# Reading a minibinder interface on a Chromatiales nucleotidyltransferase

The target is a nucleotidyltransferase domain-containing protein from Chromatiales, possibly one domain of it. Its site combines helices bearing leucines and a tryptophan with strands bearing aspartates and more leucines.

Target sequence: MKANRCAPPDLAALAAAVRPLAGRYAWRLVVLFGSVARDGRGRDLDLAVLPRVEPDLLEQGRWWSDLDALVPGIALDLLVLGPATSPLTRFEVMREGRCLFEDTVGLFDREQDRAFFLYADTQWIRDRMRELGHGRGQD

Starting minibinder, 68 residues: MLTEEERIAFARADAQNAKELLDSIDFTDPEEAEITTAWIKRLLRRAVRYSSGLREEADYILEELEAR

Folding the sequences together gives this model.
Amino acid sequence: MKANRCAPPDLAALAAAVRPLAGRYAWRLVVLFGSVARDGRGRDLDLAVLPRVEPDLLEQGRWWSDLDALVPGIALDLLVLGPATSPLTRFEVMREGRCLFEDTVGLFDREQDRAFFLYADTQWIRDRMRELGHGRGQD
Amino acid sequence: MLTEEERIAFARADAQNAKELLDSIDFTDPEEAEITTAWIKRLLRRAVRYSSGLREEADYILEELEAR
Repeated sequence: MKANRCAPPDLAALAAAVRPLAGRYAWRLVVLFGSVARDGRGRDLDLAVLPRVEPDLLEQGRWWSDLDALVPGIALDLLVLGPATSPLTRFEVMREGRCLFEDTVGLFDREQDRAFFLYADTQWIRDRMRELGHGRGQD
Repeated sequence: MLTEEERIAFARADAQNAKELLDSIDFTDPEEAEITTAWIKRLLRRAVRYSSGLREEADYILEELEAR
């Protein structure tokens, strides 16, 4: 096909394609983030997945491979969210992300709220550390 | 908007995961090895995208992966 490779992806079609995989792998949430979510175009498609059970790295590769097969016209990057995911990373996914799948109504909204709250809380701690003076030998 | 330090931390996680996968890949299972090899390459590409300072480490991992 000679069509312009920069055409925006059809989000409804992508959401529909992701749904069987979300059921198969017990994903709770699938979020499109990055430049495609923000700008409607990009060289890579960034998907974040919040799973019910944390996968090992080999399982993440299997998930990536199945998702990549759904979008042969663009390179896919996968980010798996888990308990160790930093507040900054969660915020970057959620602040401009678009929900492709949620296993419970309102889950995406709640995860957005949580990400914003944790990020703001972390920023408050950094600002407080600056204000308390910093000649102490903490490190 | 991510600071330089935040971009490096994000990139570091991808590079570390790629290295762990390389050390644990089972080359006697060719389908899984092929998928895992492709996944390692995506992780390294994203790491370098977030921090160009990781290019040498990514190239080293890729060289080891290809030498097998």

Initially, the binder's first helix meets target Leu57, Leu58, Leu79 and Leu88, while its second covers target Trp64 and extends arginines toward target Asp44, Asp46 and Asp77. All structures and outcomes here come from computation, not experiment. Mutations are always in the binder, and each mutant is compared with the parent sequence, the best design so far.

## 1. Leu21Asn + Glu32Phe + Ala38Tyr + Arg46Asn

Q: What comes of introducing two aromatic rings and two asparagines?

A: The mutant scores far below the parent sequence. Binder Leu21 had rested against target Leu57 and Leu58, and binder Arg46 had hydrogen-bonded to the backbone of target Leu78. Asparagine may serve neither role, but no reliable bound structure emerges to show which mutation matters.

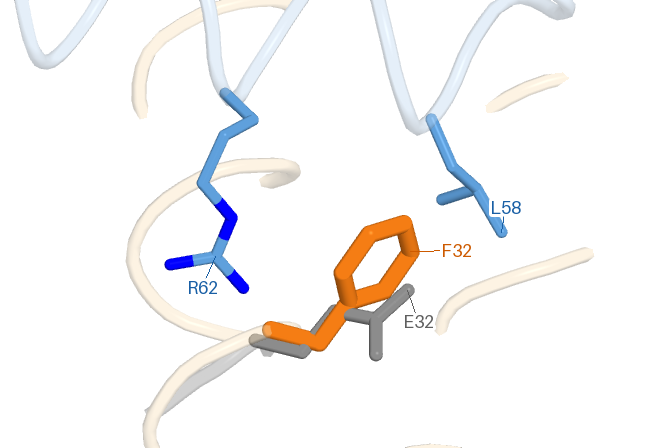
Glu32Phe is overlaid on the parent's pose, with the old side chain gray, the new one orange, and target Leu58 and Arg62 blue. Here and below, any dashes link polar atoms that lie close in one sampled model; the text goes by what most predictions agree on, which may be fewer bonds.

## 2. Trp39Tyr + Arg42Phe

Q: How do tyrosine and phenylalanine fare midway along the second helix?

A: They come out far ahead in the prediction, and this mutant becomes the parent sequence. Binder Tyr39 keeps tryptophan's packing against target Gln60, Gly61 and Trp64, gives up target Leu78, and adds a hydrogen bond to Gln60. Binder Phe42 sacrifices salt bridges to target Asp44 and Asp77 but lies against Trp64 and Asp77, while binder Arg46 takes over the Asp77 bridge. The new hydrogen bond and aromatic packing plausibly help, though neither mutation is tested alone.

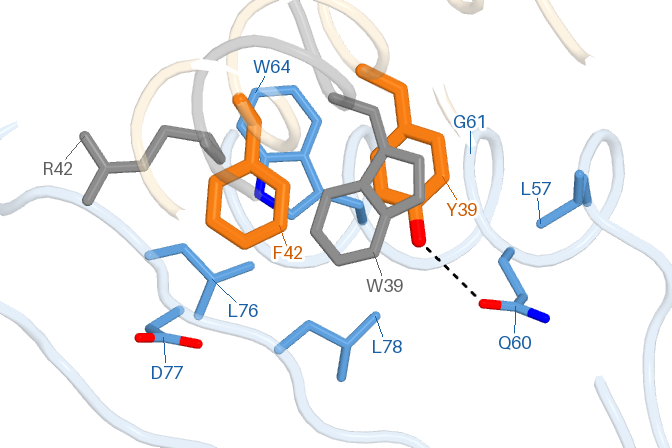
Trp39Tyr + Arg42Phe is shown with target residues including Gln60, Gly61, Trp64 and Asp77.

## 3. Glu6Gln + Leu21Arg

Q: What happens when the first helix trades an acid for an amide and a leucine for arginine?

A: The mutant is expected to be a much weaker binder. It cannot be placed confidently on the target. In the parent, binder Glu6 touches target Leu88 and binder Leu21 meets target Leu57 and Leu58, a hydrophobic pair that probably accommodates a charge poorly.

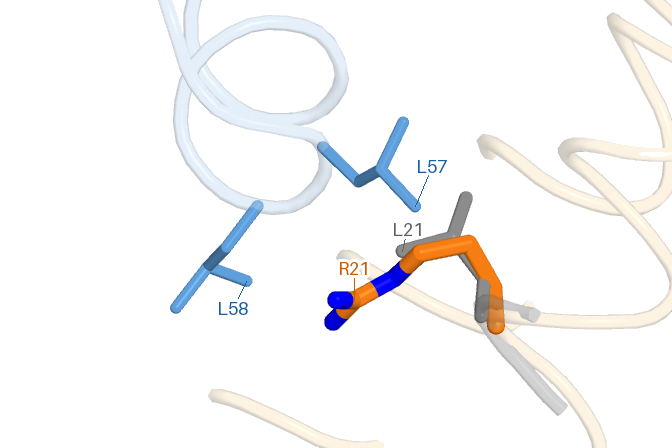
Leu21Arg appears beside target Leu57 and Leu58.

## 4. Leu21Phe + Arg46Leu

Q: What if both replacements are hydrophobic?

A: This pair falls far behind in the prediction, without a dependable pose. Phenylalanine may fit target Leu57 and Leu58 badly, and leucine cannot reproduce binder Arg46's polar bonds to target Asp77 and Leu78. Either change could be responsible.

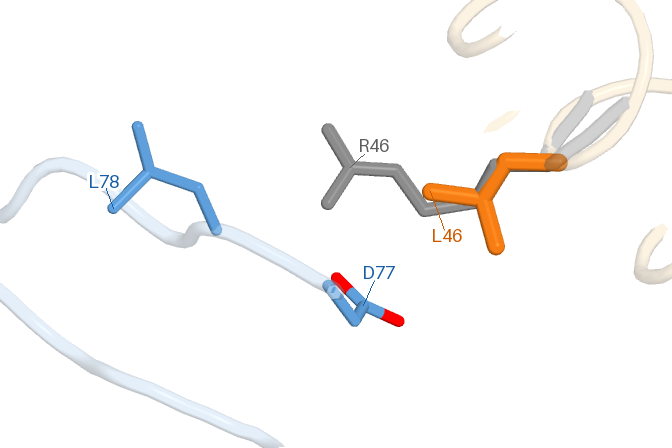
Arg46Leu is overlaid on the parent's pose near target Asp77 and Leu78.

## 5. Ile8Glu + Ala13Arg

Q: What do two added charges on the first helix do?

A: The mutant scores about level with the parent sequence, which is retained. Neither position holds a lasting target contact before or after, which probably explains the tolerance.

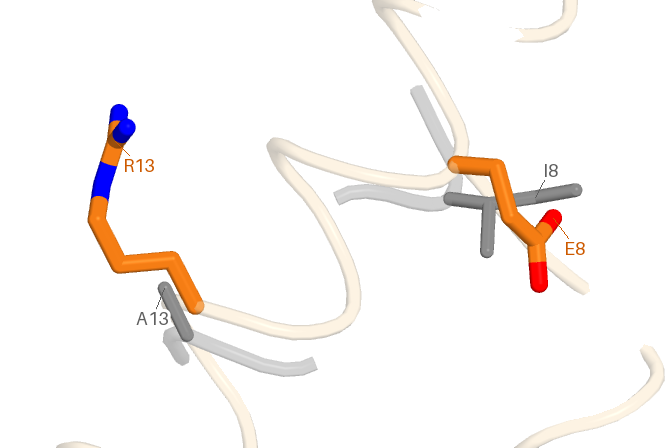
Ile8Glu + Ala13Arg is shown with no target residue near enough to draw.

## 6. Arg46Gly + Arg49Asn

Q: How does the design respond when two arginines become small, neutral residues?

A: It becomes a far poorer predicted binder, and its placement is uncertain. Both arginines had formed salt bridges with target Asp77, and binder Arg49 also with target Asp44. Losing that charge pairing is a likely cause, and glycine may also loosen the helix.

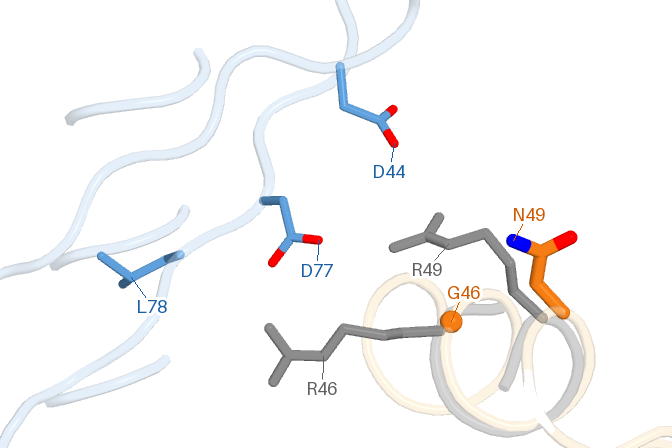
Arg46Gly + Arg49Asn is overlaid on the parent's pose by target Asp44, Asp77 and Leu78.

## 7. Asn17Asp + Thr36Gly + Arg45Glu + Leu54Glu

Q: What follows from three new acids and a glycine?

A: The result scores far below the parent sequence. Binder Asp17 still meets target Leu57, and the other mutated positions make little or no contact. However, the binder shifts, separating its Phe10 from target Leu79 and its Glu32 from target Arg62. Extra negative charge may be unwelcome near an acidic site, though the contacts single out no mutation.

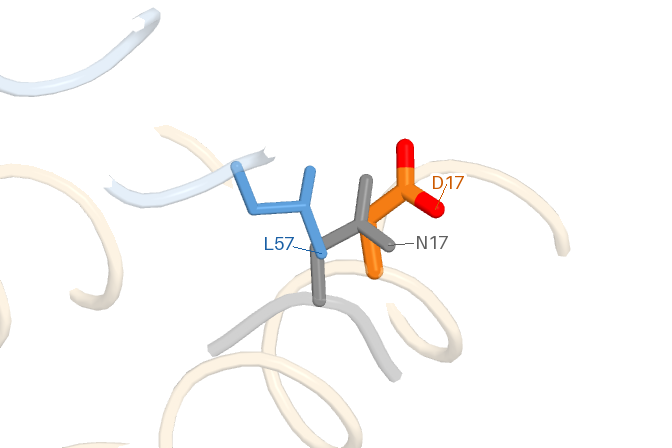
Asn17Asp is drawn next to target Leu57.

## 8. Met1Tyr + Ile35Tyr + Ala38Trp + Arg46Lys

Q: How do three aromatic residues and a lysine affect the design?

A: Much weaker binding is expected. The binder adopts a different pose, with its Tyr35 and Trp38 against target Phe91 and Phe116. Binder Lys46 lacks arginine's links to target Asp77 and Leu78 and sits near the like charge of target Arg136. The new aromatic contacts apparently cannot replace the original arrangement.

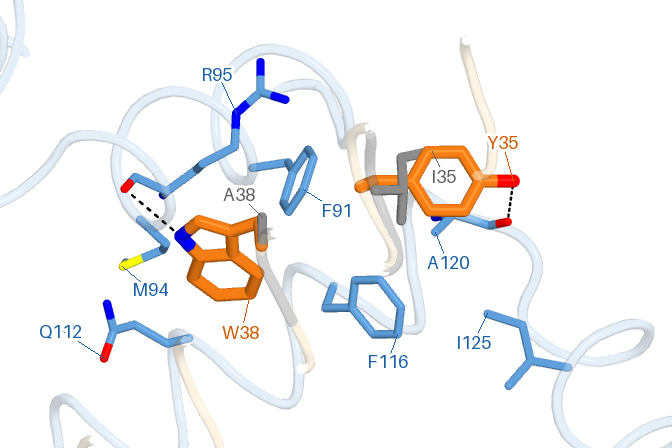
Ile35Tyr + Ala38Trp is shown near target Phe91, Arg95, Phe116 and Ala120, with the parent overlaid on the mutant's pose.

## 9. Ala38Lys + Arg49Lys

Q: What is the effect of two lysines on the second helix?

A: The prediction is essentially a tie, and the parent sequence stays. Binder Lys38 touches target Trp64 as alanine did. Binder Lys49 keeps the salt bridge to target Asp44 but not Asp77, suggesting that a positive charge may suffice here.

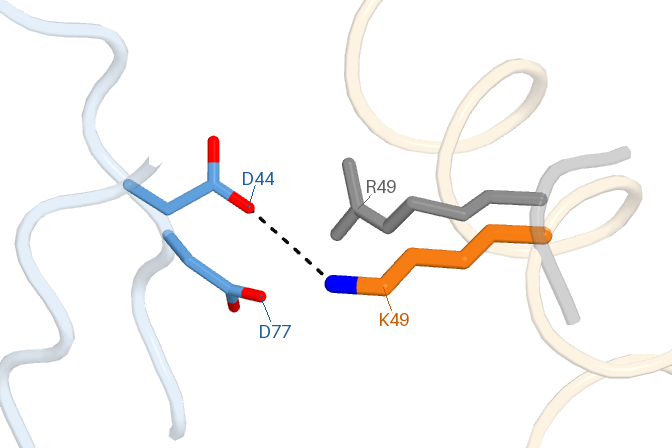
Arg49Lys appears with target Asp44 and Asp77.

## 10. Met1Gln + Thr3Trp + Ala38Phe + Tyr39Ser

Q: What if N-terminal changes accompany a larger residue at 38 and a smaller one at 39?

A: The mutant lands far behind in the prediction, with no trustworthy bound model. Serine is probably too small to replace binder Tyr39 across target Gln60, Gly61 and Trp64. The other mutations may contribute, since binder Met1, for instance, had contacted target Glu92 and Arg95.

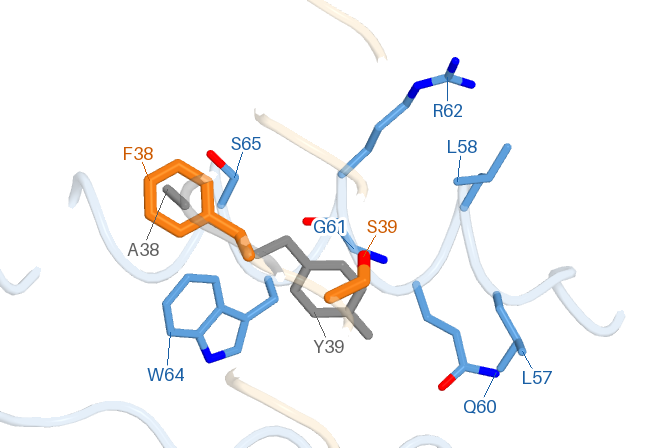
Ala38Phe + Tyr39Ser is drawn among target residues including Gln60, Gly61 and Trp64.

## 11. Phe10Asp + Arg46Lys

Q: How does a ring-to-acid change fare alongside a swap of basic residues?

A: Together they make a far poorer predicted binder. Binder Phe10 had nestled against target Leu79 and Thr89, whereas aspartate finds no stable partner. Binder Lys46 preserves the salt bridge to target Asp77 but loses the hydrogen bond to target Leu78. Both losses may matter.

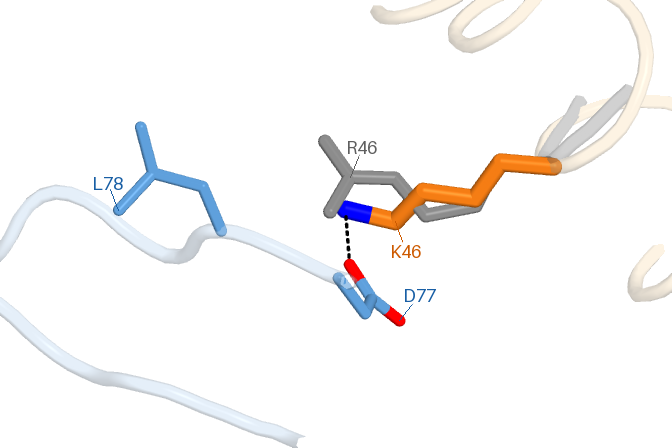
Arg46Lys is shown beside target Asp77 and Leu78.

## 12. Glu6Asp + Tyr39Trp + Arg46Gln + Arg49Lys

Q: What happens when tryptophan returns to 39 with three polar substitutions?

A: This mutant scores far below the parent sequence and yields no convincing pose. It removes the hydroxyl that bonded to target Gln60 and the charge at binder position 46 that paired with target Asp77. Arg49Lys, tolerated in mutant 9, seems a less likely cause.

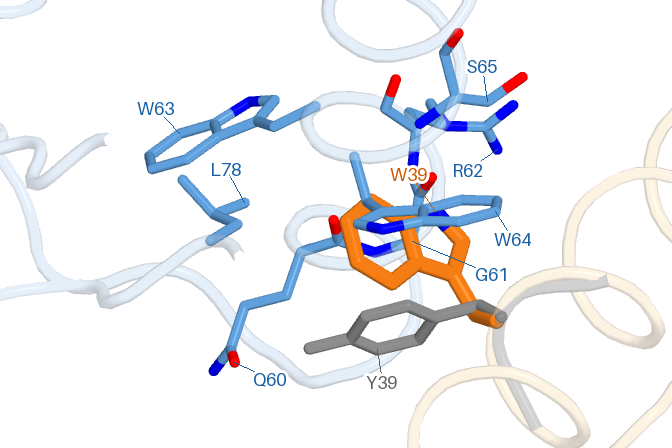
Tyr39Trp is overlaid on the parent's pose near target Gln60, Gly61, Trp64 and Leu78.

## 13. Leu2Met + Arg45Asp

Q: What results from a methionine near the N-terminus and a charge reversal at 45?

A: The mutant is expected to be a weaker binder. Binder Met2 only grazes target Leu88, where leucine had packed. Binder position 45 has no persistent contact either way, so any effect there might reflect longer-range repulsion or aspartate's low helix propensity.

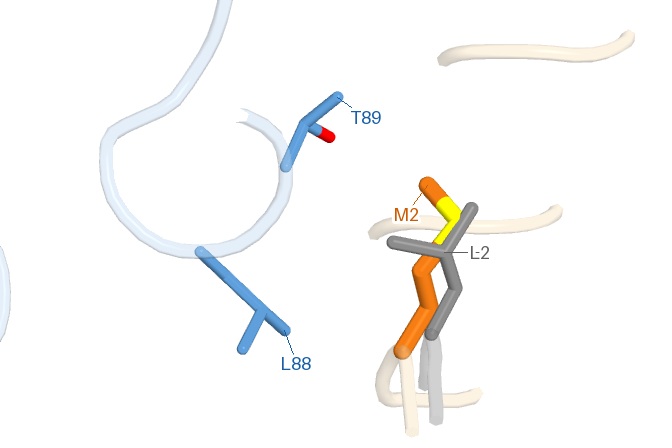
Leu2Met appears next to target Leu88 and Thr89.

## 14. Asn17Leu + Glu32Asp

Q: How do a leucine at 17 and a shorter acid at 32 perform?

A: They come out far behind in the prediction, leaving the pose unresolved. Binder Asn17 had touched target Leu57, and binder Glu32 had formed a salt bridge with target Arg62. Aspartate might not reach, but leucine looks compatible with its neighbour, so the contacts offer no clear explanation.

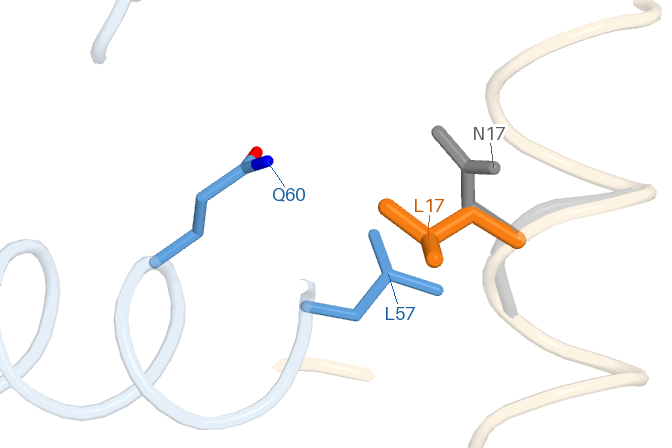
Asn17Leu is overlaid on the parent's pose beside target Leu57 and Gln60.

## 15. Thr28Ser + Thr36Gly + Ala38Gly + Leu62Ile

Q: What comes of two glycines in the second helix and two conservative swaps elsewhere?

A: The mutant scores above the parent sequence and replaces it. Binder Ser28 and Ile62 make no regular contact, while Gly36 and Gly38 merely brush target Leu58 and Trp64, respectively. Nearby, binder Ile35 leaves target Ser65 for Leu58 and Gly61, and binder Glu32 exchanges its bridge to target Arg62 for packing against Leu58. Smaller residues may let the helix settle differently, but no mutation can be credited individually.

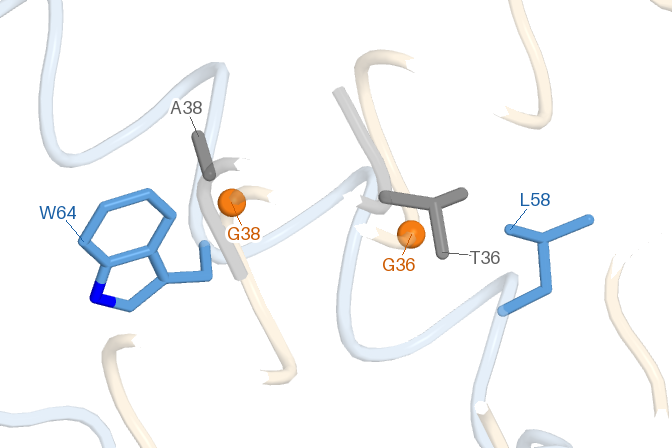
Thr36Gly + Ala38Gly is drawn with target Leu58 and Trp64.

## 16. Leu21Asp + Arg46Gln

Q: What do an acid at 21 and an amide at 46 do?

A: They give a much poorer predicted binder, with no reliable placement. Aspartate would bring charge to target Leu57 and Leu58, and glutamine cannot form a salt bridge with target Asp77. Both are plausible liabilities.

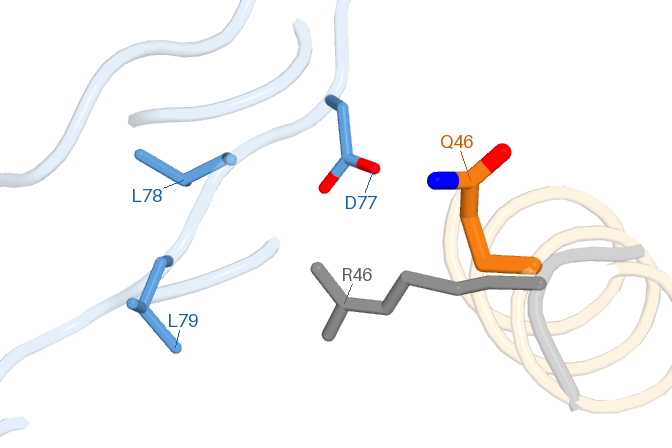
Arg46Gln is overlaid on the parent's pose near target Asp77, Leu78 and Leu79.

## What this target wants from a binder

The best design is mutant 15, which scores far above the start and carries Thr28Ser + Thr36Gly + Ala38Gly + Trp39Tyr + Arg42Phe + Leu62Ile.

Final sequence: MLTEEERIAFARADAQNAKELLDSIDFSDPEEAEIGTGYIKFLLRRAVRYSSGLREEADYIIEELEAR

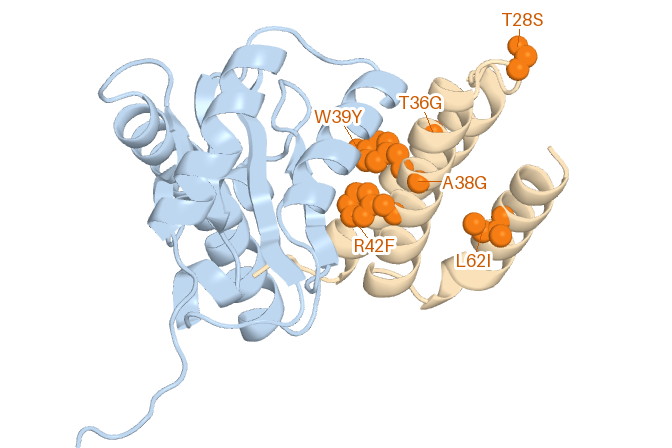
The final complex shows the target in pale blue and the binder in pale orange, with side chains that differ from the start as orange spheres.

The predictions favor an aromatic centre, with binder Tyr39 hydrogen-bonding to target Gln60 and joining binder Phe42 against target Trp64. Beside it, they favor arginine at binder position 46, which engages both target Asp77 and the Leu78 backbone, and arginine or lysine at binder position 49, facing target Asp44.

Packing against the target's leucines completes the modelled interface: binder Leu2 and Glu6 meet target Leu88, binder Phe10 meets target Leu79, and binder Asn17, Leu21, Glu32 and Ile35 cover target Leu57 and Leu58. Glycines at binder positions 36 and 38 suit this arrangement, although lysine is also tolerated at 38.

The predictions argue against replacing binder Leu21 or Arg46, removing the rings at binder positions 10 and 39, or making binder position 45 acidic. Every mutant with such a change scores below its parent, but each carries other mutations too, so these are patterns rather than isolated effects.